# Substitutions in a minibinder against a YHS domain-containing protein

The target is a YHS domain-containing protein from Pseudomonadota.

Target sequence: MKSKFLTSLTVAVSLAAAGTGLISTAAMAVVPDSPSAVNTDVQGLALHGYDAVAYFTDGKPTKGNAKFKATYEGATYYFASEENQRKFNANPAAYAPQFGGFCAMGVALEKKLDGDPNVWKIVDGKLYLNVNQDVAVAWNRDIPGNLDRAEENWPAIKDATPESLN

Starting binder sequence: SVSKKEIEEIVKAFKEAVKNKGKSGPSELVAVIDILAIEFLPKELIENNPEAVEKFLKDVEEFMEKVKKDGATKENIEKFLEKLEEFEKAVQ

In silico complex, binder last:
Amino acid sequence: MKSKFLTSLTVAVSLAAAGTGLISTAAMAVVPDSPSAVNTDVQGLALHGYDAVAYFTDGKPTKGNAKFKATYEGATYYFASEENQRKFNANPAAYAPQFGGFCAMGVALEKKLDGDPNVWKIVDGKLYLNVNQDVAVAWNRDIPGNLDRAEENWPAIKDATPESLN
Amino acid sequence: SVSKKEIEEIVKAFKEAVKNKGKSGPSELVAVIDILAIEFLPKELIENNPEAVEKFLKDVEEFMEKVKKDGATKENIEKFLEKLEEFEKAVQ
Repeated sequence: MKSKFLTSLTVAVSLAAAGTGLISTAAMAVVPDSPSAVNTDVQGLALHGYDAVAYFTDGKPTKGNAKFKATYEGATYYFASEENQRKFNANPAAYAPQFGGFCAMGVALEKKLDGDPNVWKIVDGKLYLNVNQDVAVAWNRDIPGNLDRAEENWPAIKDATPESLN
Repeated sequence: SVSKKEIEEIVKAFKEAVKNKGKSGPSELVAVIDILAIEFLPKELIENNPEAVEKFLKDVEEFMEKVKKDGATKENIEKFLEKLEEFEKAVQ
């Protein structure tokens, strides 16, 4: 009888890690010393709690709700509706933002920056985020070239800490 | 040739980045400034103003090192804004 059971919950609270005073709660977008391939807050919430499905169905950033959630690649995702939660669960890879939800232009330059849920673009059916609108302008000037660089770089940096890269 | 308006948009992007000071801390500010320096300067601006751009990129590197060391202090931001103004004047 084979039984595979993942019982490990990784809750890493390091009192020595920050070096900054109080961490802003809702404004903290990335954990600088986290080697995680998914951009989450300290609670493990991805995409700032925005609904990853709504980008595809409604074409706009939509805040999710803790009532409708899923876990994917070790991160928690919120949705605005049970329907969007169900769509995500049926095929999470179709909706989850690329590069773990980190800034796509950042990845093209071997950096891990927050992806702002309001600074987004769908390219060939995939969701990409950028850290701000000015960086998105740079991304948009050569999306194919920037994608090639980001895809080339991502395997090497996906488990690196933001602090080590930035 | 790069228009005066385009130069003002470039300068504005750097000003907005330092105003935000990086939401996740100094390393985010450094990374955003680095991206702007690498990718936001038009090739035509660089080709037509090689000395001014080279000086500005050195000023950017110095600013990023100060921010890594000391954080985004009022002093190092104000010094960078002075260098940004010098750059703007040099490329007009």

All structures and outcomes described here are computed predictions, and none has been measured in an experiment.

1. The first candidate makes the substitution E39D in helix 2 of the binder, and the predicted effect is negative. In the starting design, E39 rests against target M105, makes a backbone hydrogen bond to target R141 and forms a salt bridge with target R149. Aspartate keeps the packing and the hydrogen bond but loses the salt bridge. It has the same charge as glutamate and is one methylene shorter, so the likely problem is reach. The starting design remains the parent, meaning the best design so far, on which the next candidate is built and against which it is judged.

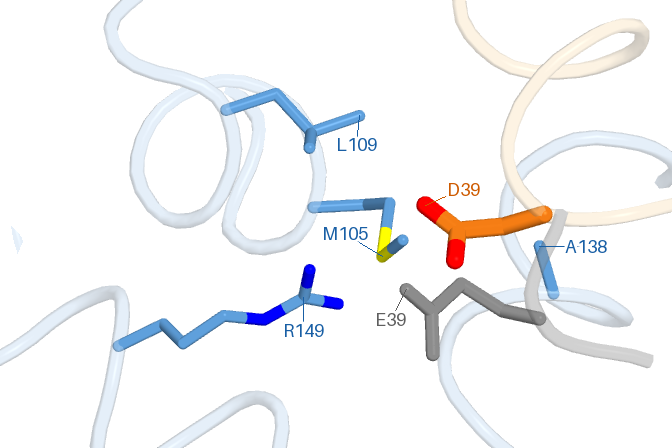
E39D is shown with target M105, L109, A138 and R149, with the old side chain in gray, the new one in orange and the target's residues in blue. The close-ups each come from a single predicted structure, whose polar contacts are dashed; the description keeps to bonds found in a majority of the models.

2. S27T and L36K, both in helix 2, together have a strongly negative predicted effect. In the parent, S27 only grazes target N166, and L36 only grazes target D134. The candidate cannot be placed on the target with confidence, so there are no new contacts to read. A lysine near an aspartate may look attractive, but it removes a hydrophobic side chain, and the branched threonine is not especially suited to a helix. Either substitution could be responsible, and neither is kept.

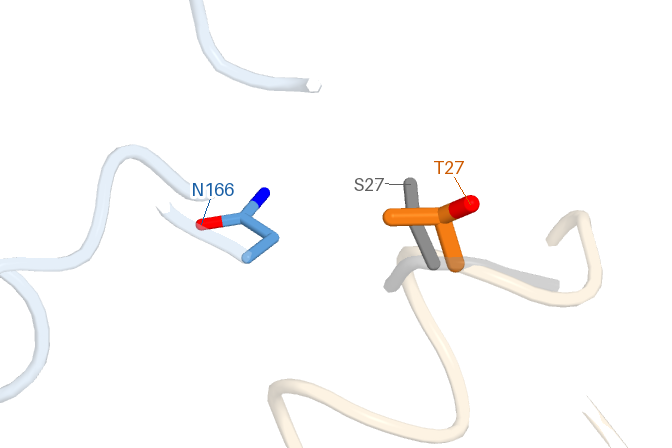
S27T appears beside target N166, with the candidate laid onto the parent's pose.

3. This candidate pairs S24I, in the loop before helix 2, with A31Y in the helix itself. The predicted effect is negative and large. The parent's S24 lies against target V30, while A31 fits against target K111, L113 and N166. No reliable binding arrangement emerges for the candidate. Crowding by the tyrosine ring is a reasonable suspicion, although this pair cannot separate it from the change in the loop.

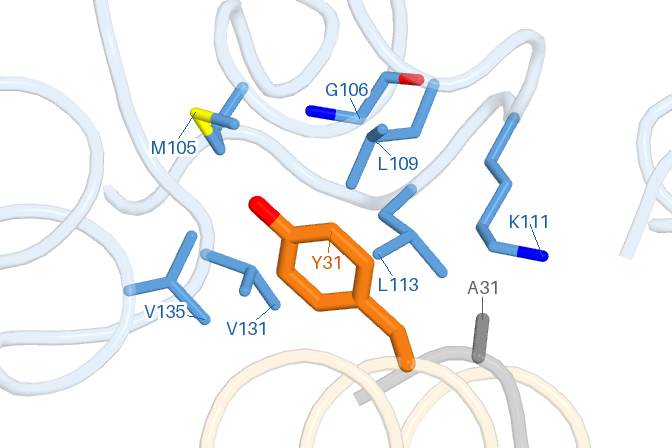
A31Y is overlaid on the parent's pose, among target residues including L109, K111, L113 and V131.

4. With A31Y alone, the predicted effect is again strongly negative. The binder once more has no dependable position on the target, so the tyrosine is enough to do the damage without S24I. Alanine's single methyl group already reaches target K111, L113 and N166, which suggests that there is little room here for an aromatic ring.

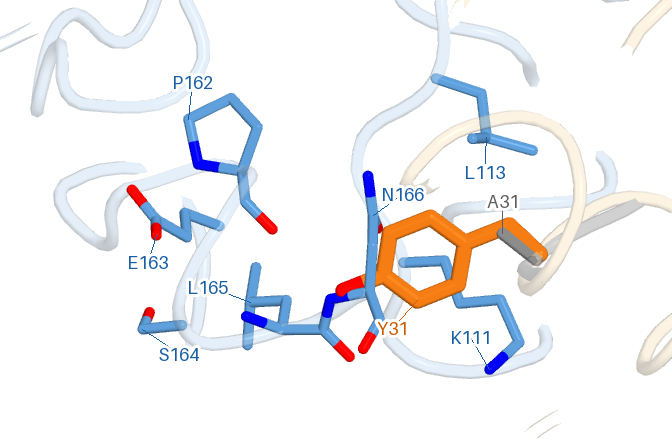
A31Y is overlaid on the parent's pose, near target K111, L113 and the stretch from P162 to N166.

5. Next come K23N in the loop and E28F in helix 2, for a predicted effect that is heavily negative. In the parent, K23 brushes target D116 and E28 leans on target L113. Phenylalanine might seem a natural partner for that leucine, yet the modelled complex is too uncertain to show any such pairing. A rigid ring may fit poorly where a flexible glutamate lies comfortably, but a cost from K23N cannot be excluded.

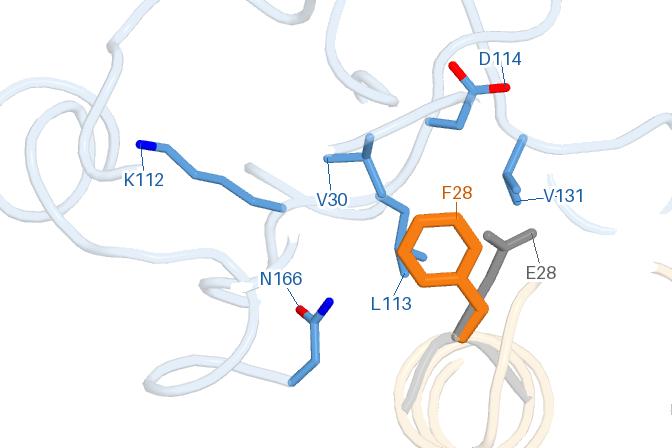
E28F is drawn on the parent's pose, with target V30, L113, D114 and V131 among its neighbours.

6. Combining I35L and E39R in helix 2 gives a negative predicted effect. Like isoleucine, leucine at position 35 touches target L109 and V135, but it trades target K111 for M105. Arginine at position 39 lies along target M105 and L109, loses the backbone hydrogen bond to target R141, and puts a positive charge beside target R149 where there was a salt bridge. Turning attraction into repulsion is the more obvious explanation, though the leucine's share is unknown.

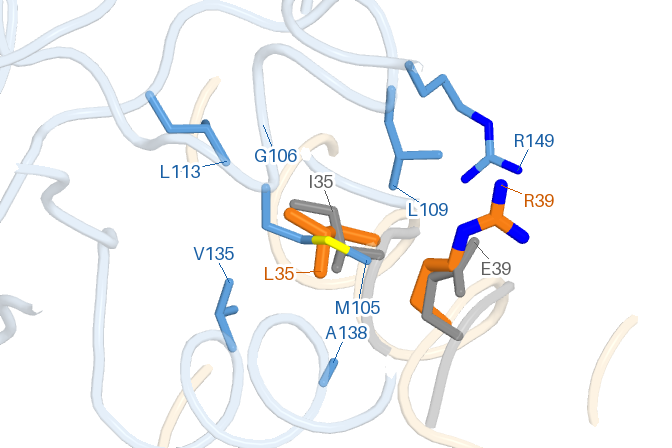
I35L and E39R are shown with target residues including M105, L109, V135 and R149.

7. The binder now receives S24M and I35E, and the predicted effect is sharply negative. The parent's S24 meets target V30, and its I35 sits among target L109, K111 and V135. The candidate yields no trustworthy complex. Although glutamate could in principle pair with the lysine, the other neighbours are hydrophobic, and burying a charge among them means stripping away its water. That penalty plausibly contributes, with the role of S24M unresolved.

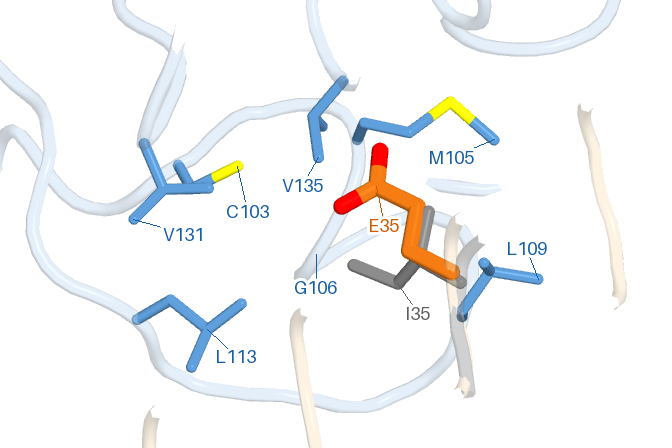
I35E is laid onto the parent's pose, with target residues including M105, L109, L113 and V135.

8. For L36N with E39Y, the predicted effect is strongly negative. The parent's L36 has only a glancing contact with target D134, whereas E39 engages target M105, R141 and R149. Where this candidate would sit is uncertain, so any explanation rests on chemistry: tyrosine cannot supply the charge for a salt bridge, and asparagine supports a helix less well than leucine. The starting design is still the parent.

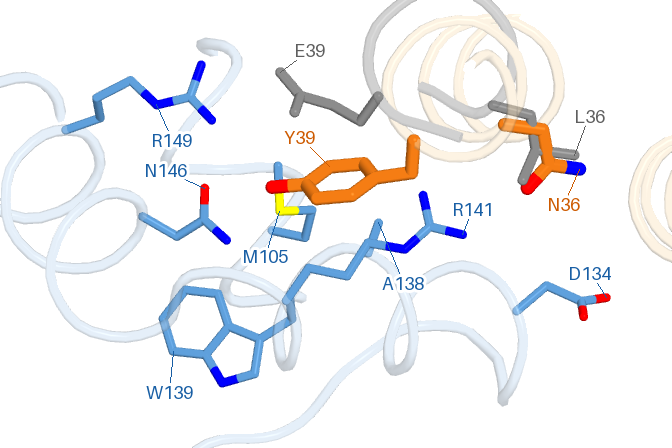
E39Y and L36N are placed on the parent's pose, near target residues including M105, D134, R141 and R149.

9. I38K and F40Y change the end of helix 2, and their predicted effect is positive. Position 38 has no lasting contact with the target as either residue. At position 40, tyrosine keeps phenylalanine's packing against target V137 and its backbone hydrogen bond to target R141, but now packs against target D134 in place of R141. A ring with a polar tip seems suited to a patch that offers both a valine and an aspartate, although I38K could also help indirectly. Both substitutions pass into the new parent.

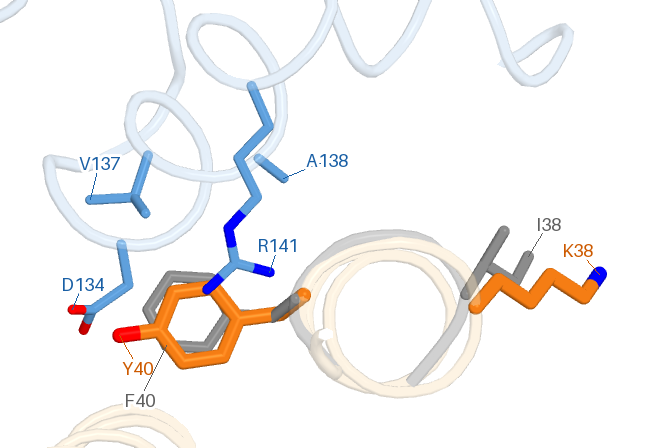
F40Y and I38K are shown with target D134, V137, A138 and R141, with the old binder laid onto the new pose.

10. L41K, in the loop just after helix 2, has a large negative predicted effect. Leucine only skims target R141, and lysine makes no persistent contact at all. The consequences spread, however: the binder shifts on the target, and its Y40 loses both the packing against target D134 and the backbone hydrogen bond to target R141. The leucine may hold the end of the helix in position, or the added charge may be unwelcome near the arginine. A residue with little direct contact can still matter to its neighbours.

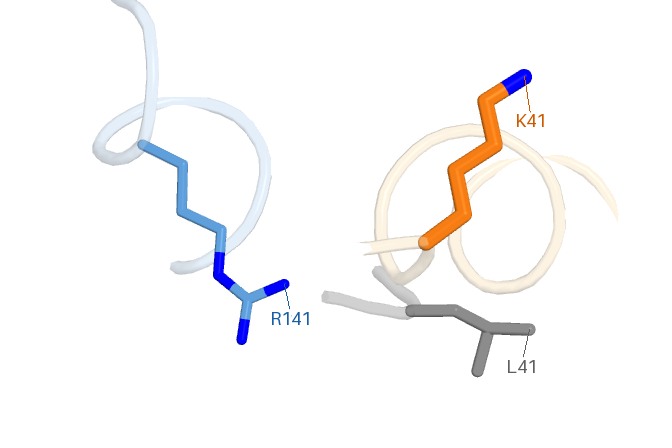
L41K is shown next to target R141.

11. When the loop substitution K23V is made, the predicted effect is roughly neutral. In the current parent, K23 lightly touches target L22 and A29, and valine has no regular partner. Elsewhere, binder S24 gains packing against target A29 and binder Y40 gains a hydrogen bond to target D134. These added contacts do not translate into a better design, and the parent keeps K23.

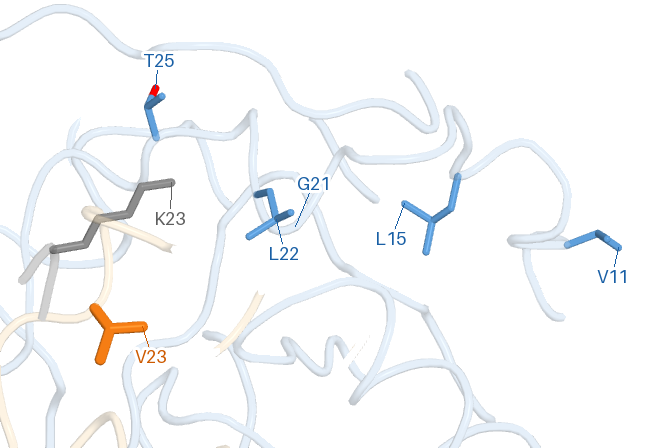
K23V is shown with target V11, L15, G21, L22 and T25.

12. This candidate carries A31G in helix 2. The predicted effect is strongly positive. Alanine presses against target K111, L113 and N166, while glycine only just reaches K111 and L113. Farther along the helix, binder I35 gains packing against target M105, and binder Y40 gains a hydrogen bond to target D134. That bond also appears in candidate 11 without benefit, so it is unlikely to be the whole explanation. Glycine usually destabilizes a helix, but removing the methyl group may let this one settle better onto the target, a reading that also fits the result for tyrosine. G31 is carried forward.

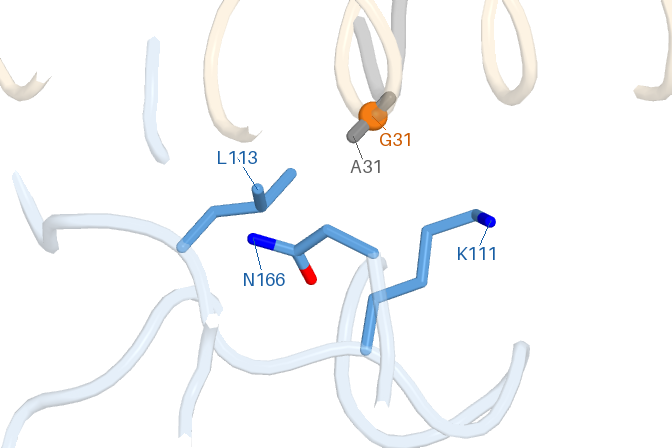
A31G is shown with target K111, L113 and N166.

13. A13V in helix 1 is combined with E39S, and the predicted effect is negative by a wide margin. Position 13 lies against target D134 as either alanine or valine. The visible change is at position 39, where serine gives up the salt bridge to target R149 and the backbone hydrogen bond to target R141, leaving only faint contact with target M105, L109, A138 and R141. Binder Y40 also loses its hydrogen bond to target D134. Serine is probably too short, as well as uncharged, although the extra bulk of valine may contribute.

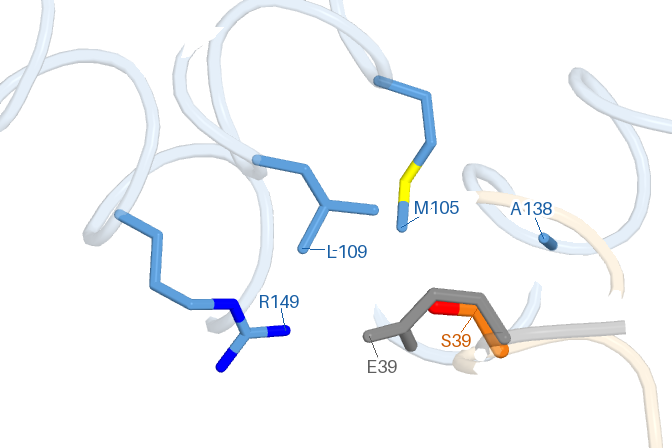
E39S is shown with target M105, L109, A138 and R149.

14. K21H in helix 1 and L81D in helix 5 produce a positive predicted effect. K21 has no stable contact with the target, whereas histidine, whose ring can donate or accept a hydrogen bond, forms one with target N132. In addition, binder E28 gains a hydrogen bond to the backbone of target D114, and binder I35 now reaches target L113. Position 81 has no consistent contact before or after. The histidine offers the more direct explanation, but neither substitution is tested alone, and both enter the parent.

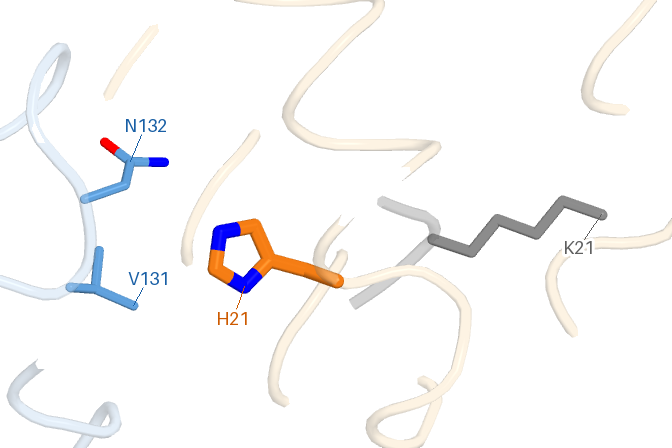
K21H is shown beside target V131 and N132.

15. With S24Q and L36F, the predicted effect is negative. Serine's packing against target A29 gives way to a hydrogen bond from glutamine to that residue's backbone. L36 rests on target D134 in this parent, and phenylalanine keeps that contact while adding target V135. Meanwhile, binder A13 loses its packing against target D134. The larger ring may disturb the fit there, but the contacts do not clearly explain the outcome.

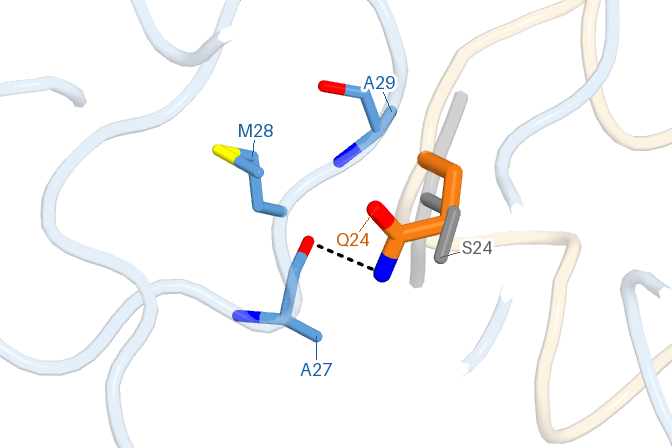
S24Q is shown with target A27, M28 and A29.

16. V30Y and E39F put two aromatic rings on helix 2, with a strongly negative predicted effect. V30 has no regular target partner, and tyrosine merely brushes target K111. Phenylalanine at position 39 covers target M105 and L109 and retains the backbone hydrogen bond to target R141, but it cannot form the salt bridge with target R149. Binder I35 also loses contact with target K111 and L113. Added hydrophobic packing apparently fails to make up for these losses, which may owe something to both substitutions.

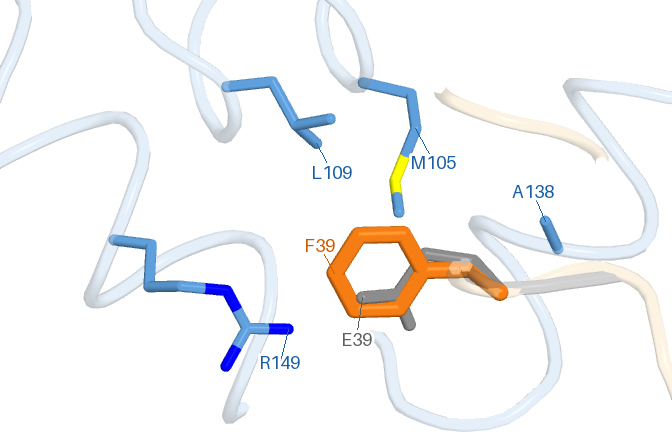
E39F is shown with target M105, L109, A138 and R149, with the old binder laid onto the new pose.

17. S24L in the loop accompanies D34F in helix 2, and the predicted effect is large and negative. Leucine loses serine's contact with target A29. Phenylalanine lies against target L109 and K111, but aspartate's salt bridge to that lysine is gone. The binder also moves, breaking the hydrogen bond from its H21 to target N132 and the packing of its I35 against target K111. The salt bridge may help keep the helix in register, although the loop change could also drive the shift. The parent is unchanged.

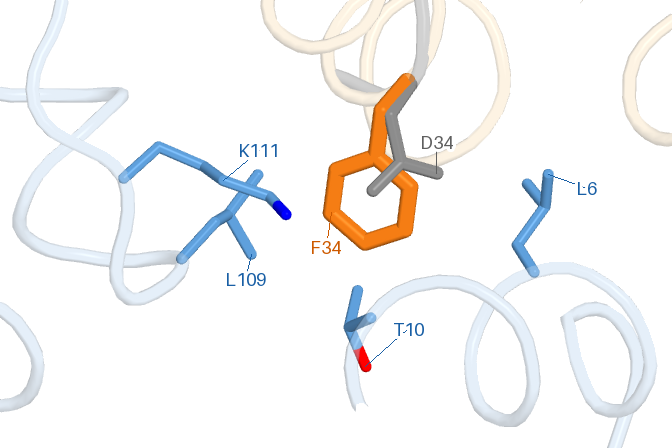
D34F is shown with target L6, T10, L109 and K111, with the old binder laid onto the new pose.

The best design overall is candidate 14, which carries K21H, A31G, I38K, F40Y and L81D. Relative to the starting design, their combined predicted effect is strongly positive, and the interface is modelled with confidence.

Final binder sequence: SVSKKEIEEIVKAFKEAVKNHGKSGPSELVGVIDILAKEYLPKELIENNPEAVEKFLKDVEEFMEKVKKDGATKENIEKFDEKLEEFEKAVQ

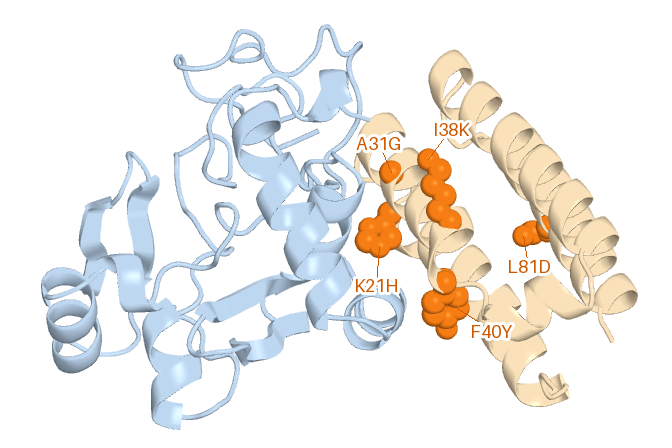
The whole final complex is shown with the target in pale blue, the binder in pale orange and the side chains that differ from the start as orange spheres.

Against this target, the predictions favor an interface carried mainly by binder helix 2, with a hydrophobic centre. Binder I35 lies among target M105, L109, K111, L113 and V135, supported by binder V32 on target V131 and binder L36 on target D134. One turn from I35, position 31 does best as glycine. This preference for smallness is especially well supported, because both glycine and tyrosine are tested there alone.

Around that centre, the predictions favor acidic side chains that reach the target's positive charges: binder D34 for target K111, and binder E39 for target R149, where even aspartate appears too short. Hydrogen bonds complete the modelled site, from binder Y40 to target D134 and R141, from binder H21 to target N132, and from binder E28 to the backbone of target D114. The evidence for positions 21, 28, 34 and 40 comes from paired substitutions, so it is less certain.

The clearest things to avoid are a bulky ring at binder position 31, a shortened acid at 39 and lysine in place of L41. The paired candidates also argue against placing a charge at 35, removing or reversing the charge at 39, making 36 polar, and exchanging the interface acids for aromatic rings.